# Designing a nanobody against a DUF5615 protein

The surface this nanobody covers on its target, a DUF5615 domain-containing protein, combines helices bearing charged and aromatic side chains with a largely hydrophobic patch of strands. All structures and binding outcomes here are computed predictions, not assay measurements.

Target sequence: MKFLVDENTGIKVSHFLSEQGYDSVSATEKFLGFTDKVILKKAEQEKRIVITNDKDFGDLIFYHGLNSRGVVLLRLVDESVQNKIKIIKILLEKHQDKIKGNFVVVSENNIRVRKL

Starting nanobody: EVQLVESGGGLVQPGGSLRLSCVGSGRGFSDYSMGWYRQAPGQEPEFLARIFTSGGTDYADSVKGRFTISRDLAKSTVYLQMDYLKPEDTAVYYCNAFNVSTLEEAWGQGTQVTVSS

This is the structural model for those sequences.
Amino acid sequence: MKFLVDENTGIKVSHFLSEQGYDSVSATEKFLGFTDKVILKKAEQEKRIVITNDKDFGDLIFYHGLNSRGVVLLRLVDESVQNKIKIIKILLEKHQDKIKGNFVVVSENNIRVRKL
Amino acid sequence: EVQLVESGGGLVQPGGSLRLSCVGSGRGFSDYSMGWYRQAPGQEPEFLARIFTSGGTDYADSVKGRFTISRDLAKSTVYLQMDYLKPEDTAVYYCNAFNVSTLEEAWGQGTQVTVSS
Repeated sequence: MKFLVDENTGIKVSHFLSEQGYDSVSATEKFLGFTDKVILKKAEQEKRIVITNDKDFGDLIFYHGLNSRGVVLLRLVDESVQNKIKIIKILLEKHQDKIKGNFVVVSENNIRVRKL
Repeated sequence: EVQLVESGGGLVQPGGSLRLSCVGSGRGFSDYSMGWYRQAPGQEPEFLARIFTSGGTDYADSVKGRFTISRDLAKSTVYLQMDYLKPEDTAVYYCNAFNVSTLEEAWGQGTQVTVSS
């Protein structure tokens, strides 16, 4: 699986995914200054699953129908980098089959999945 | 669960204006992003405009500059102001509500807009 991690989610989350052997890019590192719509076009062109904690960005993805690869929206009470990584690790270990082609909303205690 | 009812459709001449309303019932209206779509017979639904929970907006290129989405949270209502209407705007117009955190979605039953001489 390939990932794009948005600016609000953070560079360190993208680096964690790379350390785990995934092809991950950070919007902060690769697409700084690009609009949300351009970033989404790049993610689609590069066949990347988008990881974001921004509700408006997640909503934009959903109603434009731009993401056939998948979306993970983080809705966490604890927004620390350590907790984001913990939750993503659990998601990849226990629910990896639910990510591709789906809109996934994940919190500390819950996962919601909707096919794109 | 939110329920949506559209109104304000009708017959209008080319170059005219119409304002559509979509009234939501149920709790948590402010937690939904709201949007407008249209569908002409035999065609796929077309996205027109959206207003996010933050108040930010987005528009399809086909209607940018002619259509304006707005909302009144106190009345649980979203509006679509349609100006400079053309015969190709003839369609059934649907209101949509989506809560991106819960993945709950609702659609109205639609209101007919006909632009014709």

Numbering runs sequentially along each chain, rather than by an antibody scheme. Each mutant is made from the incumbent, the best design so far, and compared with it.

## CDR3 and the hydrophobic patch

Q: Binder F98 rests against target F62. What does F98→P do?

A: It is predicted to impair binding severely, and no reliable complex emerges. Proline removes the aromatic ring and constrains the backbone, either of which could unsettle CDR3.

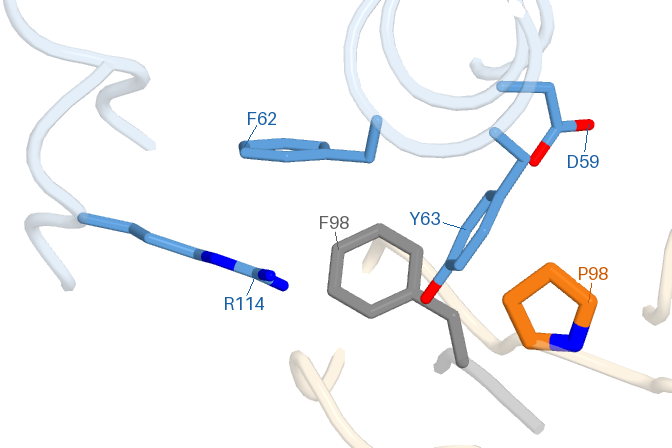
F98→P near target D59, F62, Y63 and R114, with the old side chain gray, the new one orange and target residues blue. Each close-up shows one of several predicted models, with close polar atoms joined by dashes; some don't hold up in repeat predictions, and the text doesn't count them.

Q: Binder V100 nestles among target K55, G58, L73 and F103. How does V100→L fare?

A: The mutant scores far below the incumbent and cannot be placed with confidence. Leucine is also hydrophobic, so its length or shape is probably the obstacle.

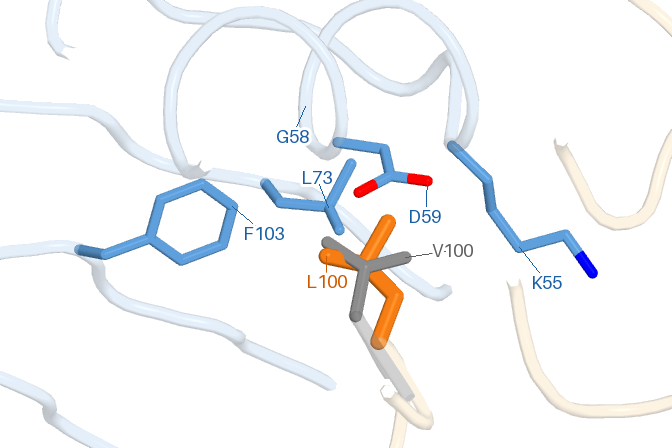
V100→L among target K55, G58, D59, L73 and F103.

Q: What about V100→R at the same site?

A: The calculation strongly disfavors it and finds no dependable pose. A long, charged side chain seems ill suited to a snug, oily site beside target K55.

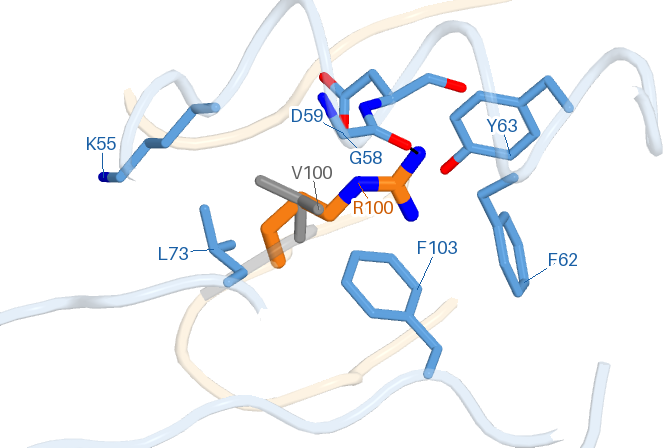
V100→R with target K55, G58, D59, F62, Y63, L73 and F103.

Q: And V100→S, which puts a small polar group there?

A: Serine is expected to reduce affinity, though less drastically, and the pose is again uncertain. It probably avoids crowding but gives up valine's hydrophobic contact.

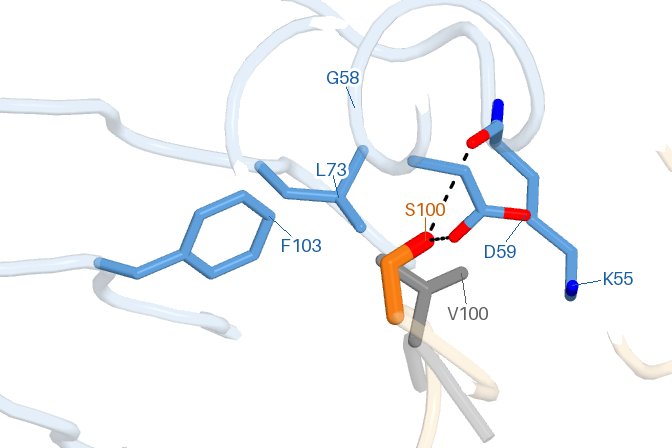
V100→S beside target K55, G58, D59, L73 and F103.

## CDR2 and the helical face

Q: Binder D58 forms a salt bridge with target K37, hydrogen-bonds to Y63 and H64, and leans on Y63. What follows from D58→H?

A: Predicted binding is essentially unchanged, and the incumbent stays. Histidine gives up those polar bonds and lies against target L60 and H64, while binder F98 and E105 pick up contacts with target Y63. Gains and losses may simply cancel.

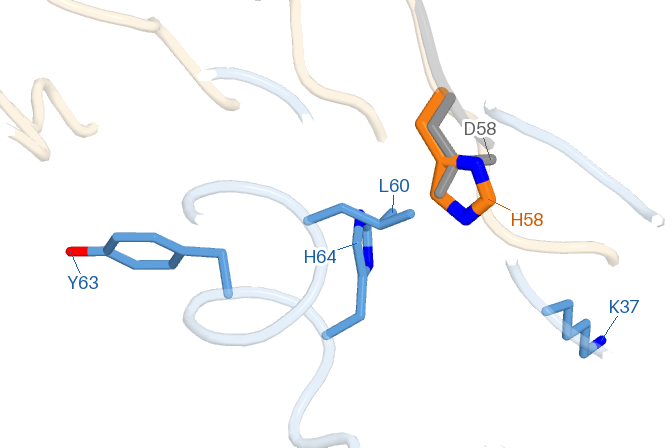
D58→H with target K37, L60, Y63 and H64.

Q: Binder T53 grazes target K55 and D56, D58 makes the polar bonds just described, and F98 meets target F62. How do T53→A, D58→I and F98→Y perform together?

A: They score far below the incumbent, without a trustworthy pose. Two polar side chains disappear and a ring gains a hydroxyl, but no single change can be blamed.

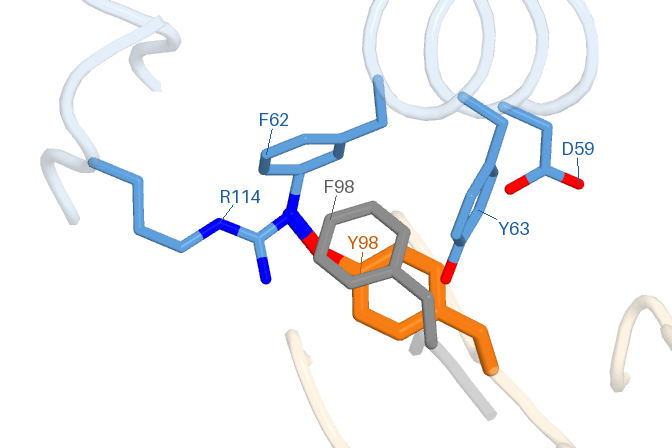
F98→Y near target D59, F62, Y63 and R114.

Q: Binder F52 lies across target D56, D59, L60 and Y63. What is the effect of F52→L?

A: It is predicted to improve binding, and this mutant becomes the incumbent. Leucine retains the contacts with target D56, D59 and Y63 but leaves L60. A smaller, flexible hydrophobe may fit this helical surface more easily.

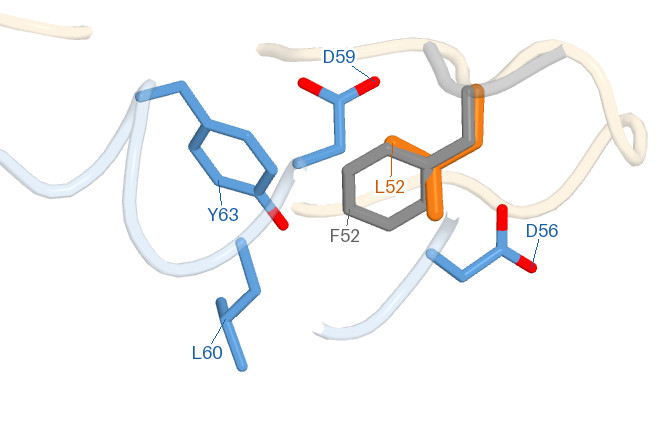
F52→L against target D56, D59, L60 and Y63.

## Around target F62, Y63 and R114

Q: With L52 in place, binder F98 still touches target F62. What does F98→W bring?

A: A large loss of affinity is expected. Tryptophan keeps target F62, reaches R114 and hydrogen-bonds to D59. However, binder R50 loses its salt bridge to target D59, L103 its backbone bond to R114, and E105 its contact with F62. The larger ring probably displaces its neighbors.

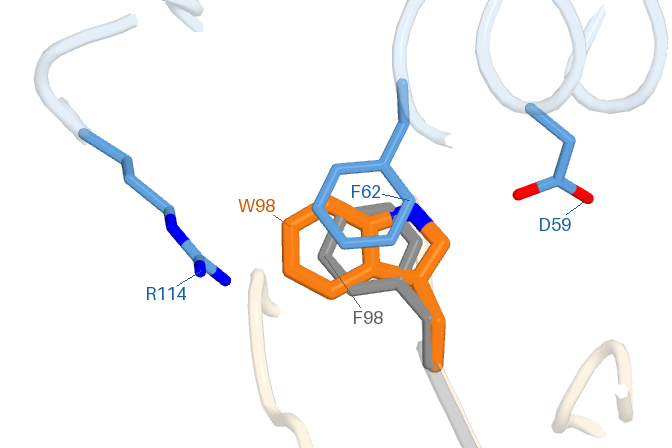
F98→W with target D59, F62 and R114.

Q: Binder T53 lightly brushes target K55 and D56, N96 brushes F62, and S101 skirts K55, R75, V105 and R112. What comes of T53→V, N96→D and S101→D?

A: The trio is heavily disfavored by the calculation. Binder D101 gains salt bridges with target K55 and R75, D96 hydrogen-bonds to Y63, and V53 only grazes D56. The new bonds do not explain the result, though stripping water from the added charges could be costly.

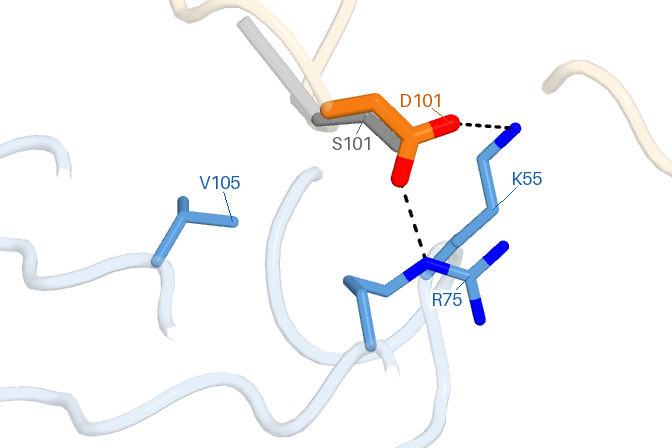
S101→D near target K55, R75 and V105.

Q: Binder E105 contacts target F62 and R114, forming a salt bridge with the arginine. How does E105→L compare?

A: It scores well below the incumbent, a large drop. Leucine keeps only target F62. Binder Y37 and N96 engage target Y63 as D58 lets go of it. In this setting, the rearrangement apparently fails to repay the lost bonds.

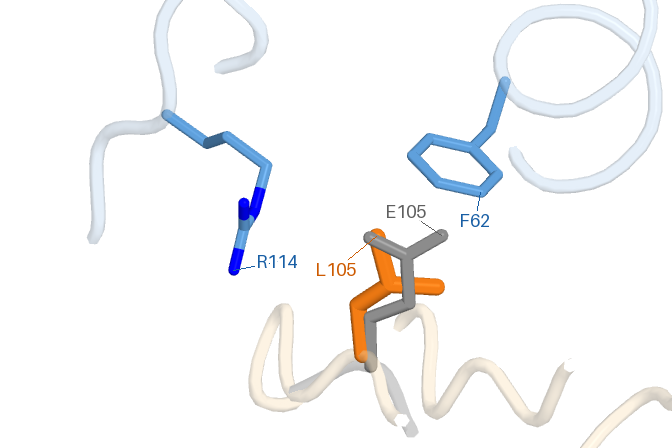
E105→L beside target F62 and R114.

Q: Binder R50 forms a salt bridge with target D59 and presses against F62 and Y63. What happens with R50→G?

A: Glycine is expected to enhance affinity, and the new incumbent carries G50 and L52. G50 itself makes almost no contact, but target Y63 now hydrogen-bonds to binder S33 and the backbone of M34 and I51, leaving D58. Removing arginine probably opens room for the tyrosine, which seems worth more than the salt bridge.

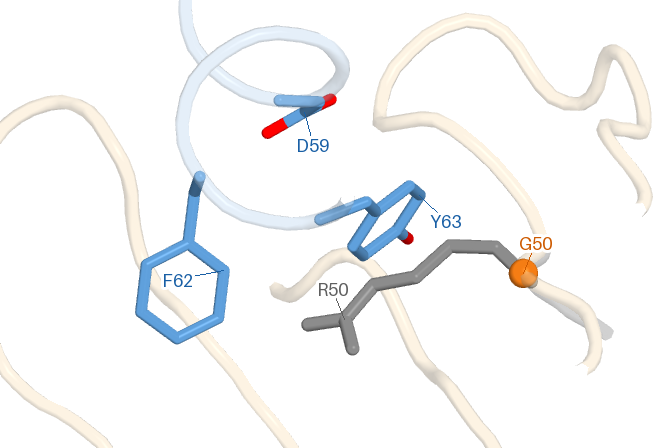
R50→G with target D59, F62 and Y63.

## Across the binding loops

Q: Binder L52 now touches target D56, L60 and Y63, S101 remains peripheral, and E105 contacts target F62 and pairs with R114. How do L52→I, S101→D and E105→D fare?

A: Together they are predicted to impair binding greatly. Binder I52 keeps target D56 but trades L60 and Y63 for D59. D101 pairs with target K55 and R75, and D105 preserves glutamate's contacts. Binder T53 loses its hold on target K55 and D59, so a shift in CDR2 may contribute, though no substitution is isolated.

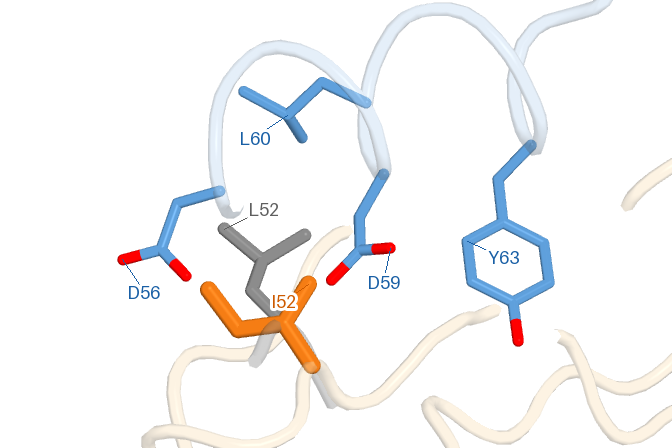
L52→I near target D56, D59, L60 and Y63.

Q: Binder D58 currently pairs with target K37, touches L60 and hydrogen-bonds to H64. What does D58→V do?

A: The calculation disfavors it by a wide margin. Valine only skims target L60 and H64, and binder F47 also loses H64. Since histidine was tolerated earlier, the trouble is probably loosened contact around H64 more than the missing charge.

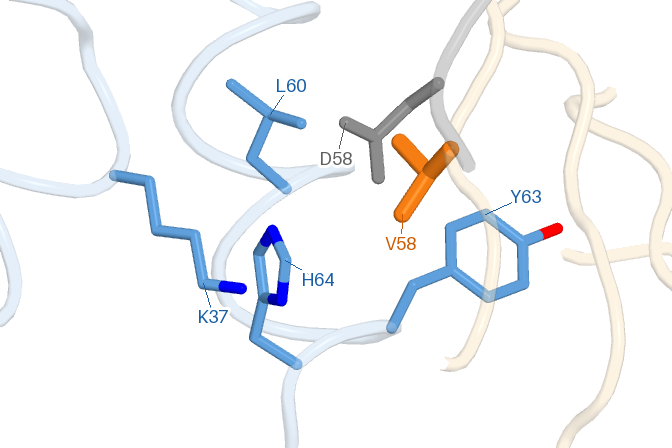
D58→V with target K37, L60, Y63 and H64.

Q: Binder E105 still meets target F62 and R114. What does E105→L do now that G50 is present?

A: It scores level with the incumbent, which is retained. Leucine lies against both target residues without a salt bridge. Target Y63 gains backbone bonds to binder S33 and G35 and loses the one to I51. The contrast with the earlier E105→L mutant suggests that the salt bridge matters less once Y63 has room.

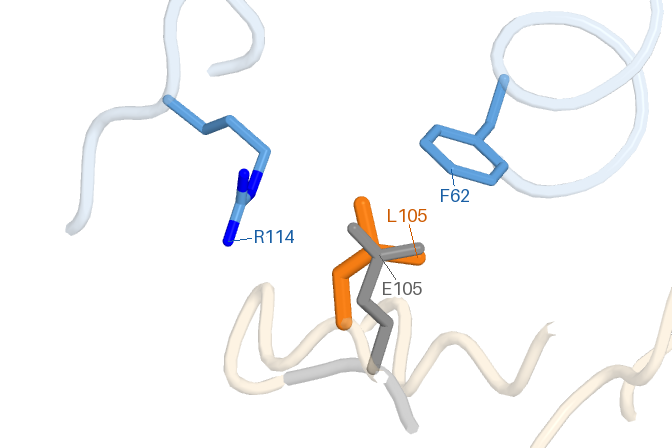
E105→L near target F62 and R114.

Q: Binder T102 has only glancing contact with target R112. What is the result of T102→K?

A: No appreciable change in affinity is expected, so T102 stays. Lysine is equally peripheral, which probably explains the tolerance, although binder L103 loses its backbone bond to target R114.

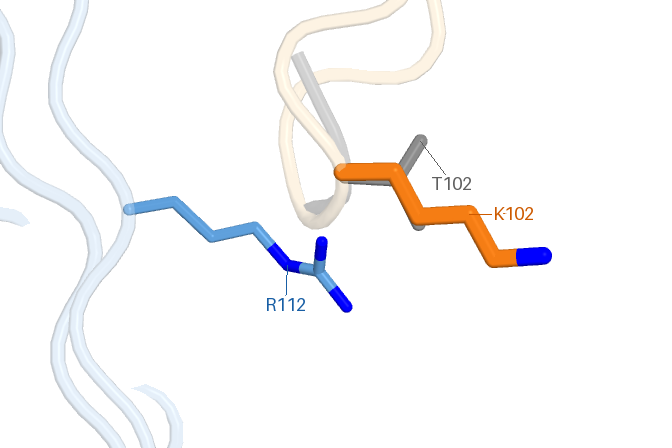
T102→K beside target R112.

Q: Binder S33 hydrogen-bonds to target D59 and Y63, L52 touches D56, L60 and Y63, and T102 grazes R112. What about S33→Y, L52→I and T102→V?

A: This mutant scores far below the incumbent and yields no credible complex. Tyrosine at binder position 33 could crowd target Y63, but I52 also appeared in an earlier disfavored combination, so the cause remains open.

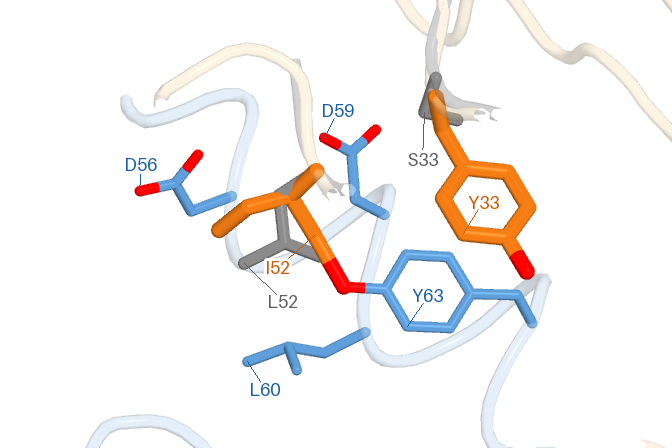
L52→I and S33→Y with target D56, D59, L60 and Y63.

Q: Binder D58 engages target K37, L60 and H64, binder Y59 bonds to K37 through its backbone, and E105 meets target F62 and R114. How do D58→T, Y59→D and E105→L perform?

A: The combination is favored by the calculation and becomes the incumbent. Binder T58 loses the salt bridge but keeps target L60 and the hydrogen bond to H64, which valine cannot make. Binder D59 preserves the backbone bond, and its charge may suit target K37. L105 touches target F62, while Y63 gains the same backbone bonds as with E105→L alone. That substitution was neutral by itself, hinting at a contribution from the CDR2 pair, whose effects cannot be separated.

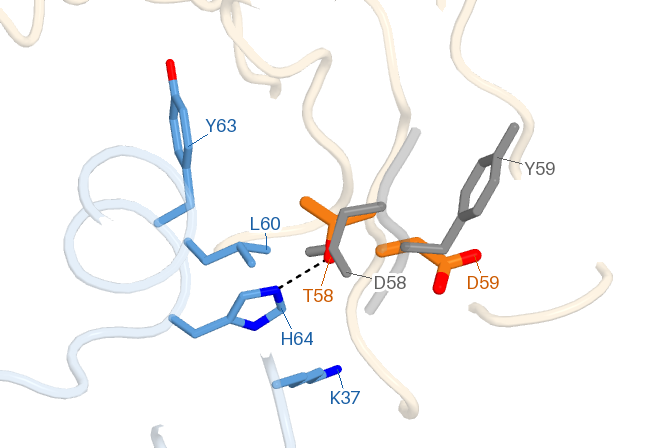
D58→T and Y59→D with target K37, L60, Y63 and H64.

## The whole interface

The best design carries R50→G, F52→L, D58→T, Y59→D and E105→L, and is predicted to bind far better than the start, with a confidently modelled interface.

Final nanobody: EVQLVESGGGLVQPGGSLRLSCVGSGRGFSDYSMGWYRQAPGQEPEFLAGILTSGGTTDADSVKGRFTISRDLAKSTVYLQMDYLKPEDTAVYYCNAFNVSTLELAWGQGTQVTVSS

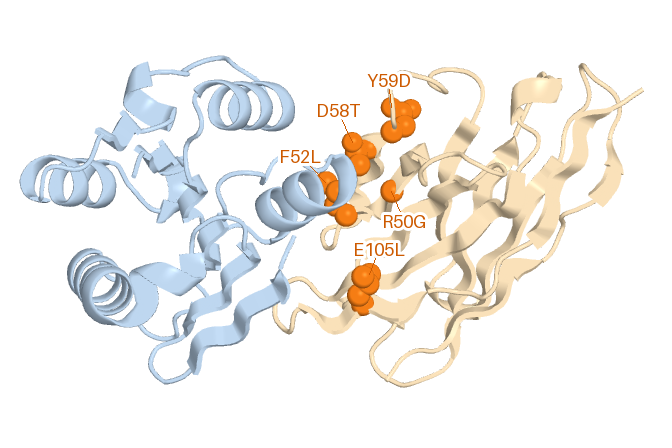
The final complex, with the target pale blue, the binder pale orange and side chains that differ from the start as orange spheres.

The predictions favor room for target Y63. With glycine at binder position 50, that tyrosine sits among binder S33, Y37 and F47 and hydrogen-bonds to N96 and the CDR1 backbone. Nearby, they favor leucine over phenylalanine at binder position 52, against target D56, D59 and L60, while binder T53 and S54 supply hydrogen bonds to the two aspartates. Binder position 58 appears to suit a polar side chain that stays in contact with target H64.

In CDR3, the favored residues are F98 against target F62 and the compact V100 beside target L73 and F103. Binder L103 covers the strand residues throughout, though it is never varied. Position 105 accepts leucine once G50 is present.

The predictions argue against proline or tryptophan at binder position 98, larger or polar replacements for V100, and valine at 58. Mutants containing I52 or D101 also fare poorly, though only in combinations. Salt bridges are an unreliable guide here: the best design gives up those it began with, and its predicted advantage appears to rest on close fit and hydrogen bonding.